Designing a minibinder against a thioesterase domain-containing protein

The target is a thioesterase domain-containing protein from Alphaproteobacteria.

Target sequence: MSSPNALNRELHRSLPEGSRIHERPRLEDYPLHTTEKLRFADTDCNGHISNAVFAVCCQNARMELLHAPQRVPVPINAQFVIARLEIDFLGEMHWPGEVMIGSRCDHVGRSSLLMTQALFVDGRCAANARSTVVLMDRATRRAAPLPPETALALRGFCALPNGNGPVHSHWPGQEE

Starting binder sequence: MSISFSEGFVTIDGRRFRITNFELTPNSIKIYAEDEDGEEYLVFELKFEEPATSDEALDALMEIVFNYKEEN

Co-folded model of the target and the binder:
């Protein structure tokens, strides 16, 4: 396992890339729903679920789509890999309880897709996540184009084109 | 310098920062947190010597958050 880099001796103000301004999503805005039971082992001794577990929940929910051949066929010579995961933490999760993860594809590209996920506890959105997933050829370890069957299946899990989600005063190009 | 993770915070030399964002790529893990005034900082960065798989990056993140402590 790689060792962490030593922290800089001086903290630097820095903002994460990506947009942080979002309307609060609702679980029904996502075509795929996953339920995970929160475990005490995932806490830091006081019942607060560790922030790293949020990322694991996102991965498990992605796997329910991307590693389910009956939903998304993938050629045997290729696999999905993640190129980027960003998580914005909006609230805490506490043991005991359940988290509901909403997942959708926002865009299906030539060899990639953009996914958005949100985590809900007690009806509150505790986190938003955005990920870039790429189809990779196993032998060359380079991006491979999505086969038409795969792309079609993924598009079945896209958010509907929602002109009312973002304001459309100048769009389609203003928020995209 | 000391750093530890607990309850959604990173504590650095006794000062608490609320974790606001994780960014994971094959090349790095970045953890952002805000101080009491809401100013955000990059408070932790692990750079991978070779590109990490998603499983490797998540394993590293779990190791950081559950087990990382540094005291001087």
């Amino acid at each position: 396992m790689s060792s962490p880099n030593a922290l800089n001796r001086e903290l630097h103000r820095s903002l994460p890339e990506g947009s942080r301004i979002h309307e609060r999503p609702r679980l029904e805005d996502y075509p795929l729903h996953t339920t995970e039971k929160l475990r005490f082992a995932d806490t830091d001794c006081n019942g607060h679920i560790s922030n790293a577990v949020f990322a694991v929940c996102c991965q498990n929910a992605r796997m329910e789509l991307l590693h389910a051949p009956q939903r998304v066929p993938v050629p045997i010579n290729a696999q999905f890999v993640i190129a980027r995961l960003e998580i914005d933490f909006l609230g805490e999760m506490h043991w005991p309880g359940e988290v509901m993860i909403g997942s959708r594809c926002d865009h299906v590209g030539r060899s990639s897709l953009l996914m958005t996920q949100a985590l809900f506890v007690d009806g509150r959105c505790a986190a938003n996540a955005r990920s870039t997933v790429v189809l990779m050829d196993r032998a060359t370890r380079r991006a491979a184009p999505l086969p038409p069957e795969t792309a079609l299946a993924l598009r079945g899990f896209c958010a509907l084109p929602n002109g009312n989600g973002p304001v459309h005063s100048h769009w389609p190009g203003q928020e995209e | 310098m000391s750093i530890s993770f607990s309850e959604g915070f990173v504590t650095i030399d006794g000062r608490r920062f609320r974790i606001t964002n994780f960014e994971l790529t094959p090349n790095s893990i970045k953890i952002y947190a805000e101080d009491e005034d809401g100013e955000e900082y990059l408070v932790f960065e692990l750079k991978f010597e070779e590109p990490a798989t998603s499983d490797e990056a998540l394993d590293a993140l779990m190791e950081i958050v559950f087990n990382y402590k540094e005291e001087n």

Every structure and binding outcome here comes from prediction, with nothing measured in the lab.

What does L24G do to the starting binder? It causes a large predicted loss, and the variant has no reliable pose. L24 lies in the binder's third strand, where it pairs backbone to backbone with target L85 and rests its side chain against that residue. Glycine removes the side chain and loosens the backbone, and both effects probably weaken the pairing.

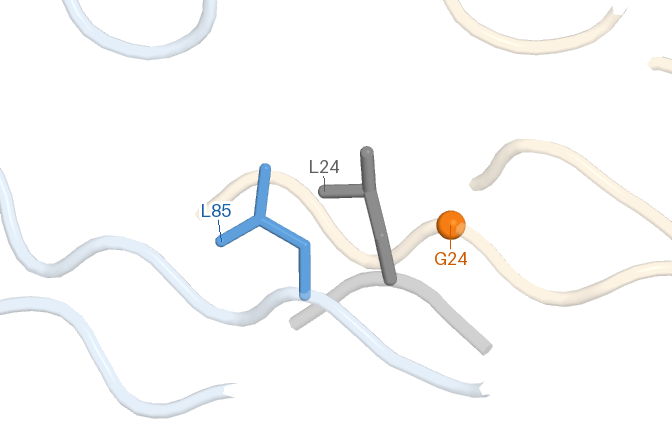
L24G beside target L85, with the old side chain in gray, the new one in orange and the target in blue. The close-ups each come from a single predicted structure, whose polar contacts are dashed; a bond that most other predictions lack is treated as absent in the text.

How does E7M/F48V fare? The modelled interface deteriorates. In a binder loop, M7 keeps the backbone hydrogen bond to target D44 and touches H48, but loses the glutamate's hydrogen bond to N46. Binder F48 only grazed the target, and V48 makes no lasting contact. The missing polar bond may matter, though the two substitutions cannot be separated.

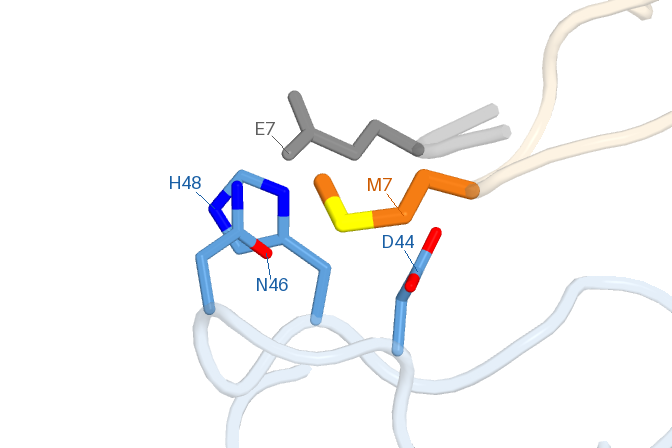
E7M with target D44, N46 and H48.

What about E7Y/E39Y? This is a predicted loss, with no dependable placement on the target. Binder E7 bonded to target N46, while E39, in the fifth strand, formed a salt bridge with target R13. Tyrosine is bulkier and cannot form that bridge, so either change could be responsible.

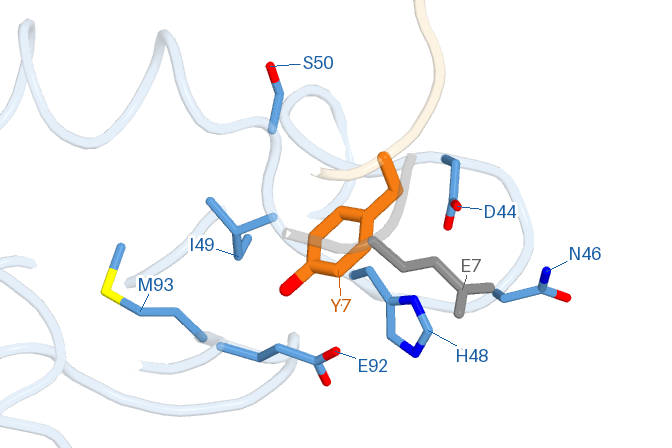
E7Y among target residues including D44, N46 and H48.

Does the third strand accept F22Y/L24N? The modelled interface deteriorates sharply, and the pose becomes uncertain. Binder F22 lay against target N51, A52 and F89, and L24 against L85. Both substitutions add polar groups to largely nonpolar contacts, where they may lack hydrogen-bonding partners.

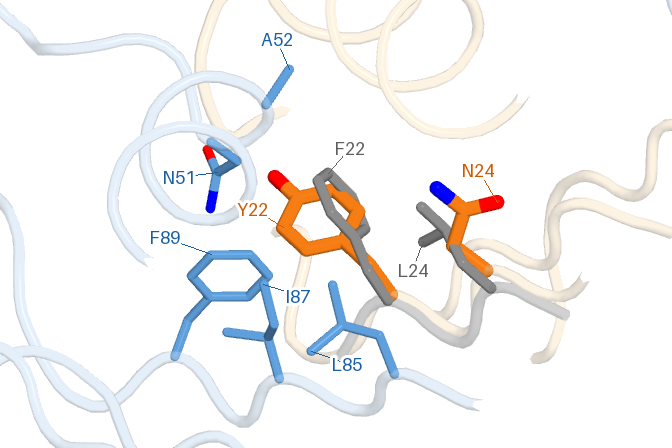
F22Y/L24N laid onto the earlier design's pose, with target N51, A52, L85, I87 and F89.

What happens with S54E, in the binder's helix? It brings a large predicted gain. Serine touched only target I82. Glutamate keeps that contact, hydrogen-bonds to Q59 and forms a salt bridge with R62, so both its reach and its charge appear useful. Binder L58 also gains contact with target V56. This variant becomes the parent sequence.

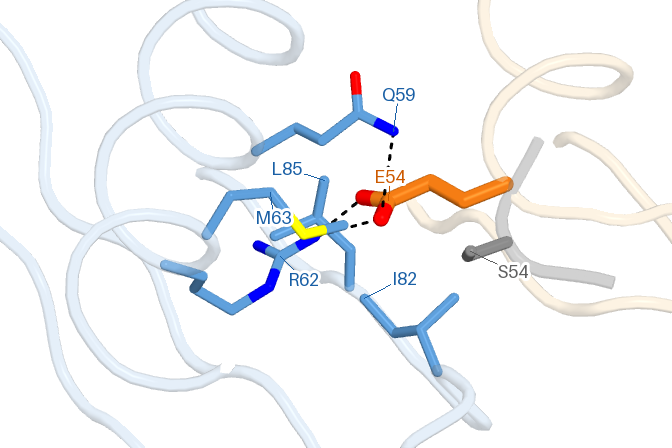
S54E with target Q59, R62 and I82.

How does the new parent respond to R15V/R18I/E40D/E54F? The predicted loss is large. F54 lies against target Q59, I82 and L85, but gives up the hydrogen bond and salt bridge. Binder I18 loses the arginine's bond to the backbone of target F89, D40 gains a bond to target S14, and position 15 makes no stable contact either way. The lost charge at 54 is one plausible cause among several.

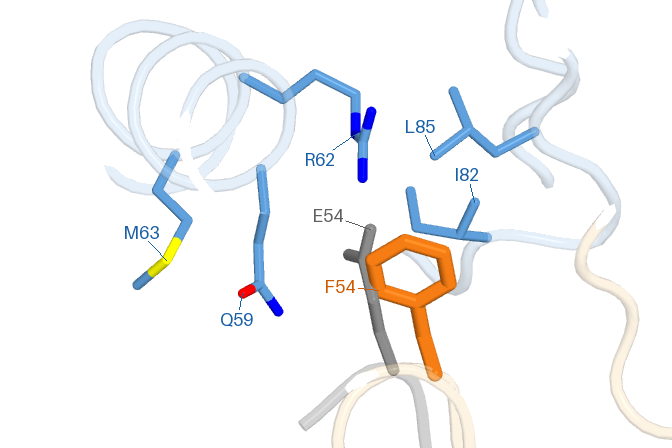
E54F with target Q59, R62, I82 and L85.

And E54Q on its own? The modelled interface deteriorates markedly. Glutamine still touches target Q59 and I82, but offers R62 a neutral hydrogen bond in place of a salt bridge, and the binder shifts. Because the two side chains are nearly the same size, this points to the negative charge as the valuable feature.

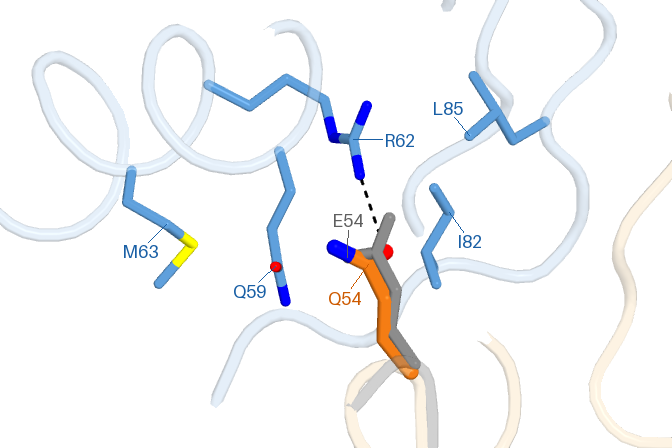
E54Q with target Q59, R62 and I82.

Where does E7D/F22L lead? The modelled interface improves. The shorter D7 keeps its bonds to target D44 and N46, with less packing against that loop. L22 retains backbone pairing with target I87 and stays against F89, trading contact with N51 for I87. Next door, binder N21 gains a hydrogen bond to target E86. Smaller side chains may let the strand settle better, but neither earns the credit alone. Both enter the parent sequence.

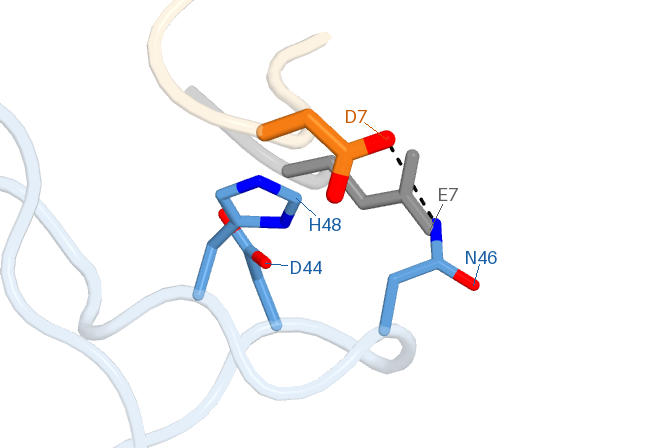
E7D with target D44, N46 and H48.

What comes of D7F/L22F/E23R/E70L? The result is a large predicted loss. F7 spreads over target D44, H48, I49, S50 and E92, but drops the bonds to D44 and N46. R23 swaps a salt bridge with target R84 for one with E86, placing its positive charge near R84. F22 returns to target N51, binder N21 loses its bond to E86, and position 70 stays out of the interface. The broader packing apparently does not offset the other changes.

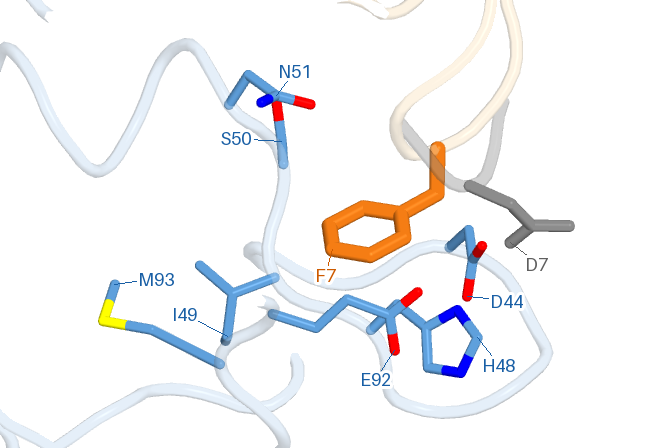
D7F among target residues including D44, H48, I49, S50 and E92.

How does M1G/D7E/L22I/E54S compare? The modelled interface deteriorates. Binder M1 had only brushed target A6, E7 keeps the aspartate's bonds, and I22 loses side-chain contact with target I87. S54 hydrogen-bonds to target Q59 but no longer reaches R62 or I82. Given the earlier results at 54, the lost salt bridge is the likeliest cause.

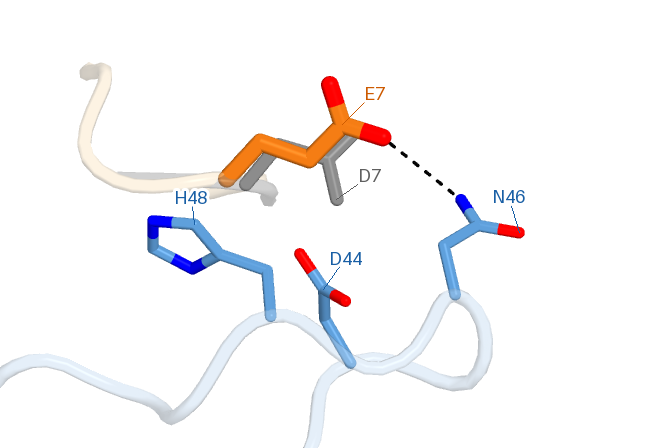
D7E with target D44, N46 and H48.

What is the effect of R18Y/I19K/E23P/Y41A? It is a large predicted loss that leaves no trustworthy pose. Binder R18 was only lightly engaged, but I19 lay against target N51 and F89, E23 bridged to R84, and Y41 covered L11, H12 and R13. Lysine puts a charge beside an aromatic ring, proline suits a strand poorly, and alanine removes most of a broad contact. Any of these could unseat the binder.

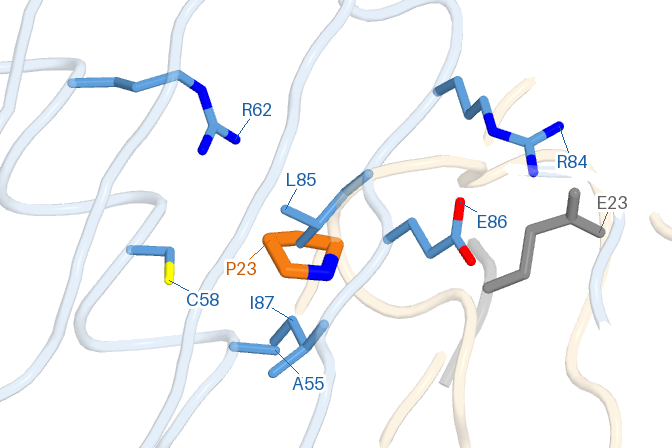
E23P laid onto the earlier design's pose, near target R84, L85, E86 and I87.

What does E23L/D55N/V65L/F66E do? It yields a predicted gain. L23 gives up the salt bridge with target R84 and instead lies against E17, R84 and E86. Removing an acid from between target acids may help, and binder K30 now forms a salt bridge with E17. In the helix, N55 keeps the hydrogen bond to target Q59, L65 touches N51 as well as A52, and E66 loses the phenylalanine's contact with S50. Their separate contributions are unknown, and the whole set passes into the parent sequence.

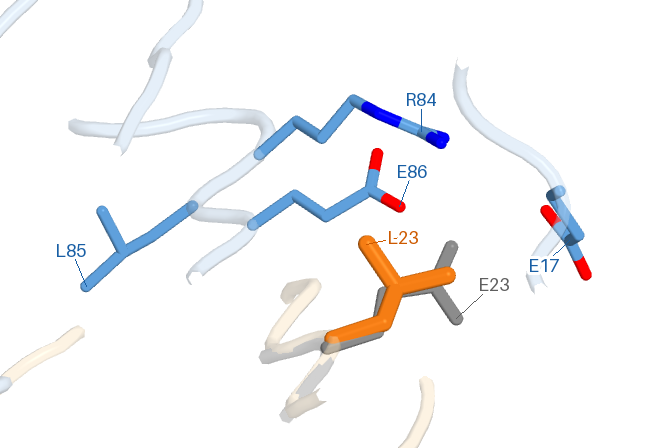
E23L with target E17, R84 and E86.

Does E45I/K47R make a difference? The modelled interface is essentially unchanged, and the parent stays. Binder position 45 only skims the target's N-terminal loop with either side chain, and position 47 makes no persistent contact, so there seems little to gain or lose.

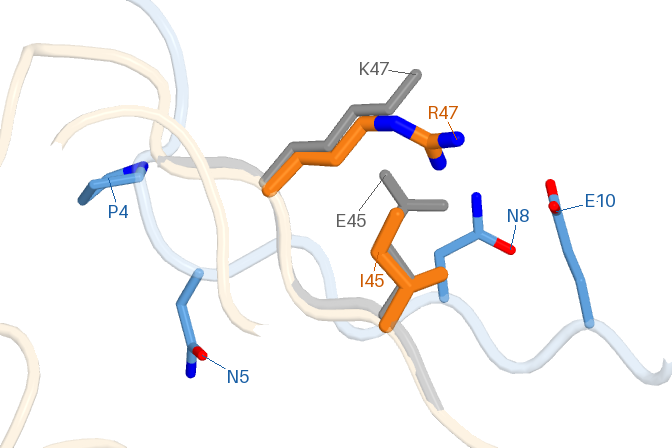
E45I/K47R near target P4, N5, N8 and E10.

What follows from L24F/Y41R/L58A/E70F? The modelled interface deteriorates severely. F24 keeps its pairing with target L85 and adds I82, while position 70 remains out of contact. However, R41 merely brushes H12 where tyrosine covered target L11 to R13, and A58 loses target A55 and Q59. Binder I12 and F17 also come away from target L11. Lost packing at 41 and 58 is a likely explanation, though F24 is not cleared.

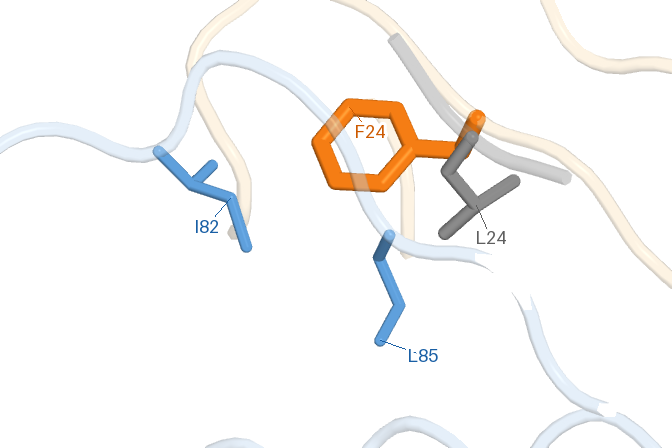
L24F with target I82 and L85.

How about L23M/L46H? The prediction holds about level, so neither substitution is kept. M23 still lies against target R84 and E86, though not E17, and H46 loses only a faint contact with target N5. Position 23 seems to tolerate either nonpolar chain.

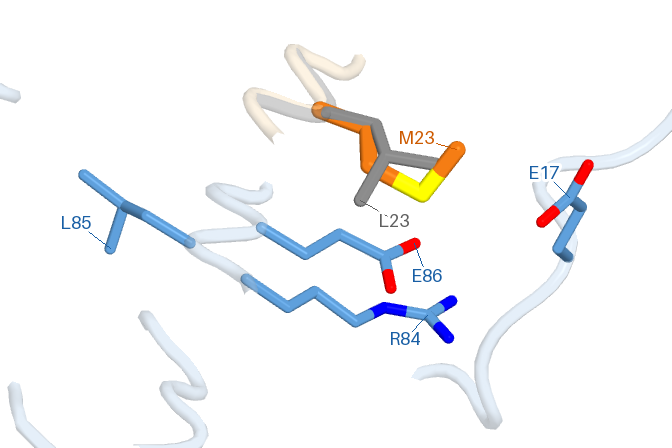
L23M with target E17, R84 and E86.

Does L65F change the picture? There is no clear predicted gain or loss, and leucine stays. Phenylalanine touches the same target residues, N51 and A52. Some packing returns elsewhere, while binder E40 loses a salt bridge with target R20, and the extra bulk brings no evident advantage.

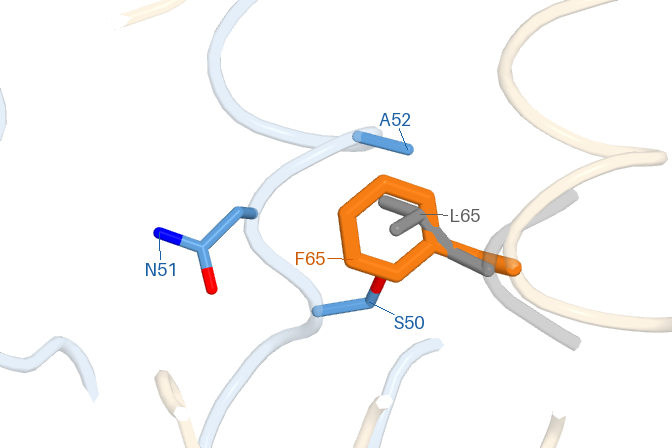
L65F with target S50, N51 and A52.

The best design carries E7D/F22L/E23L/S54E/D55N/V65L/F66E. Its interface is confidently modelled and represents a large predicted gain over the start.

Final binder sequence: MSISFSDGFVTIDGRRFRITNLLLTPNSIKIYAEDEDGEEYLVFELKFEEPATENEALDALMEILENYKEEN

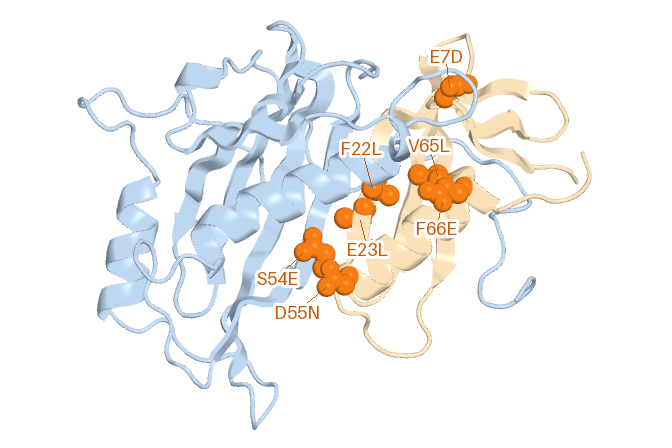
The whole final complex, with the target in pale blue, the binder in pale orange and the side chains that differ from the start as orange spheres.

For this target, the predictions favor a binder strand whose positions 20, 22 and 24 pair with the backbones of target F89, I87 and L85. Nonpolar side chains suit 19, 22 and 24, and leucine or methionine suits 23. The clearest single preference is glutamate at binder 54, reaching target R62 and Q59, where even glutamine is a poor replacement. The helix also supplies a hydrogen bond from 55 to target Q59, and nonpolar packing from 58, 61 and 65 against target A55 and A52.

With less certainty, since these positions changed only in combination, the predictions favor aspartate at binder 7 to bond with the target's D44 to H48 loop, and tyrosine at 41 to cover target L11 to R13. They argue against glycine at 24 and losing the charge at 54. More tentatively, they disfavor bulky nonpolar residues at 7, proline or arginine at 23, polar groups on the strand's packing face, and trimming 58 to alanine.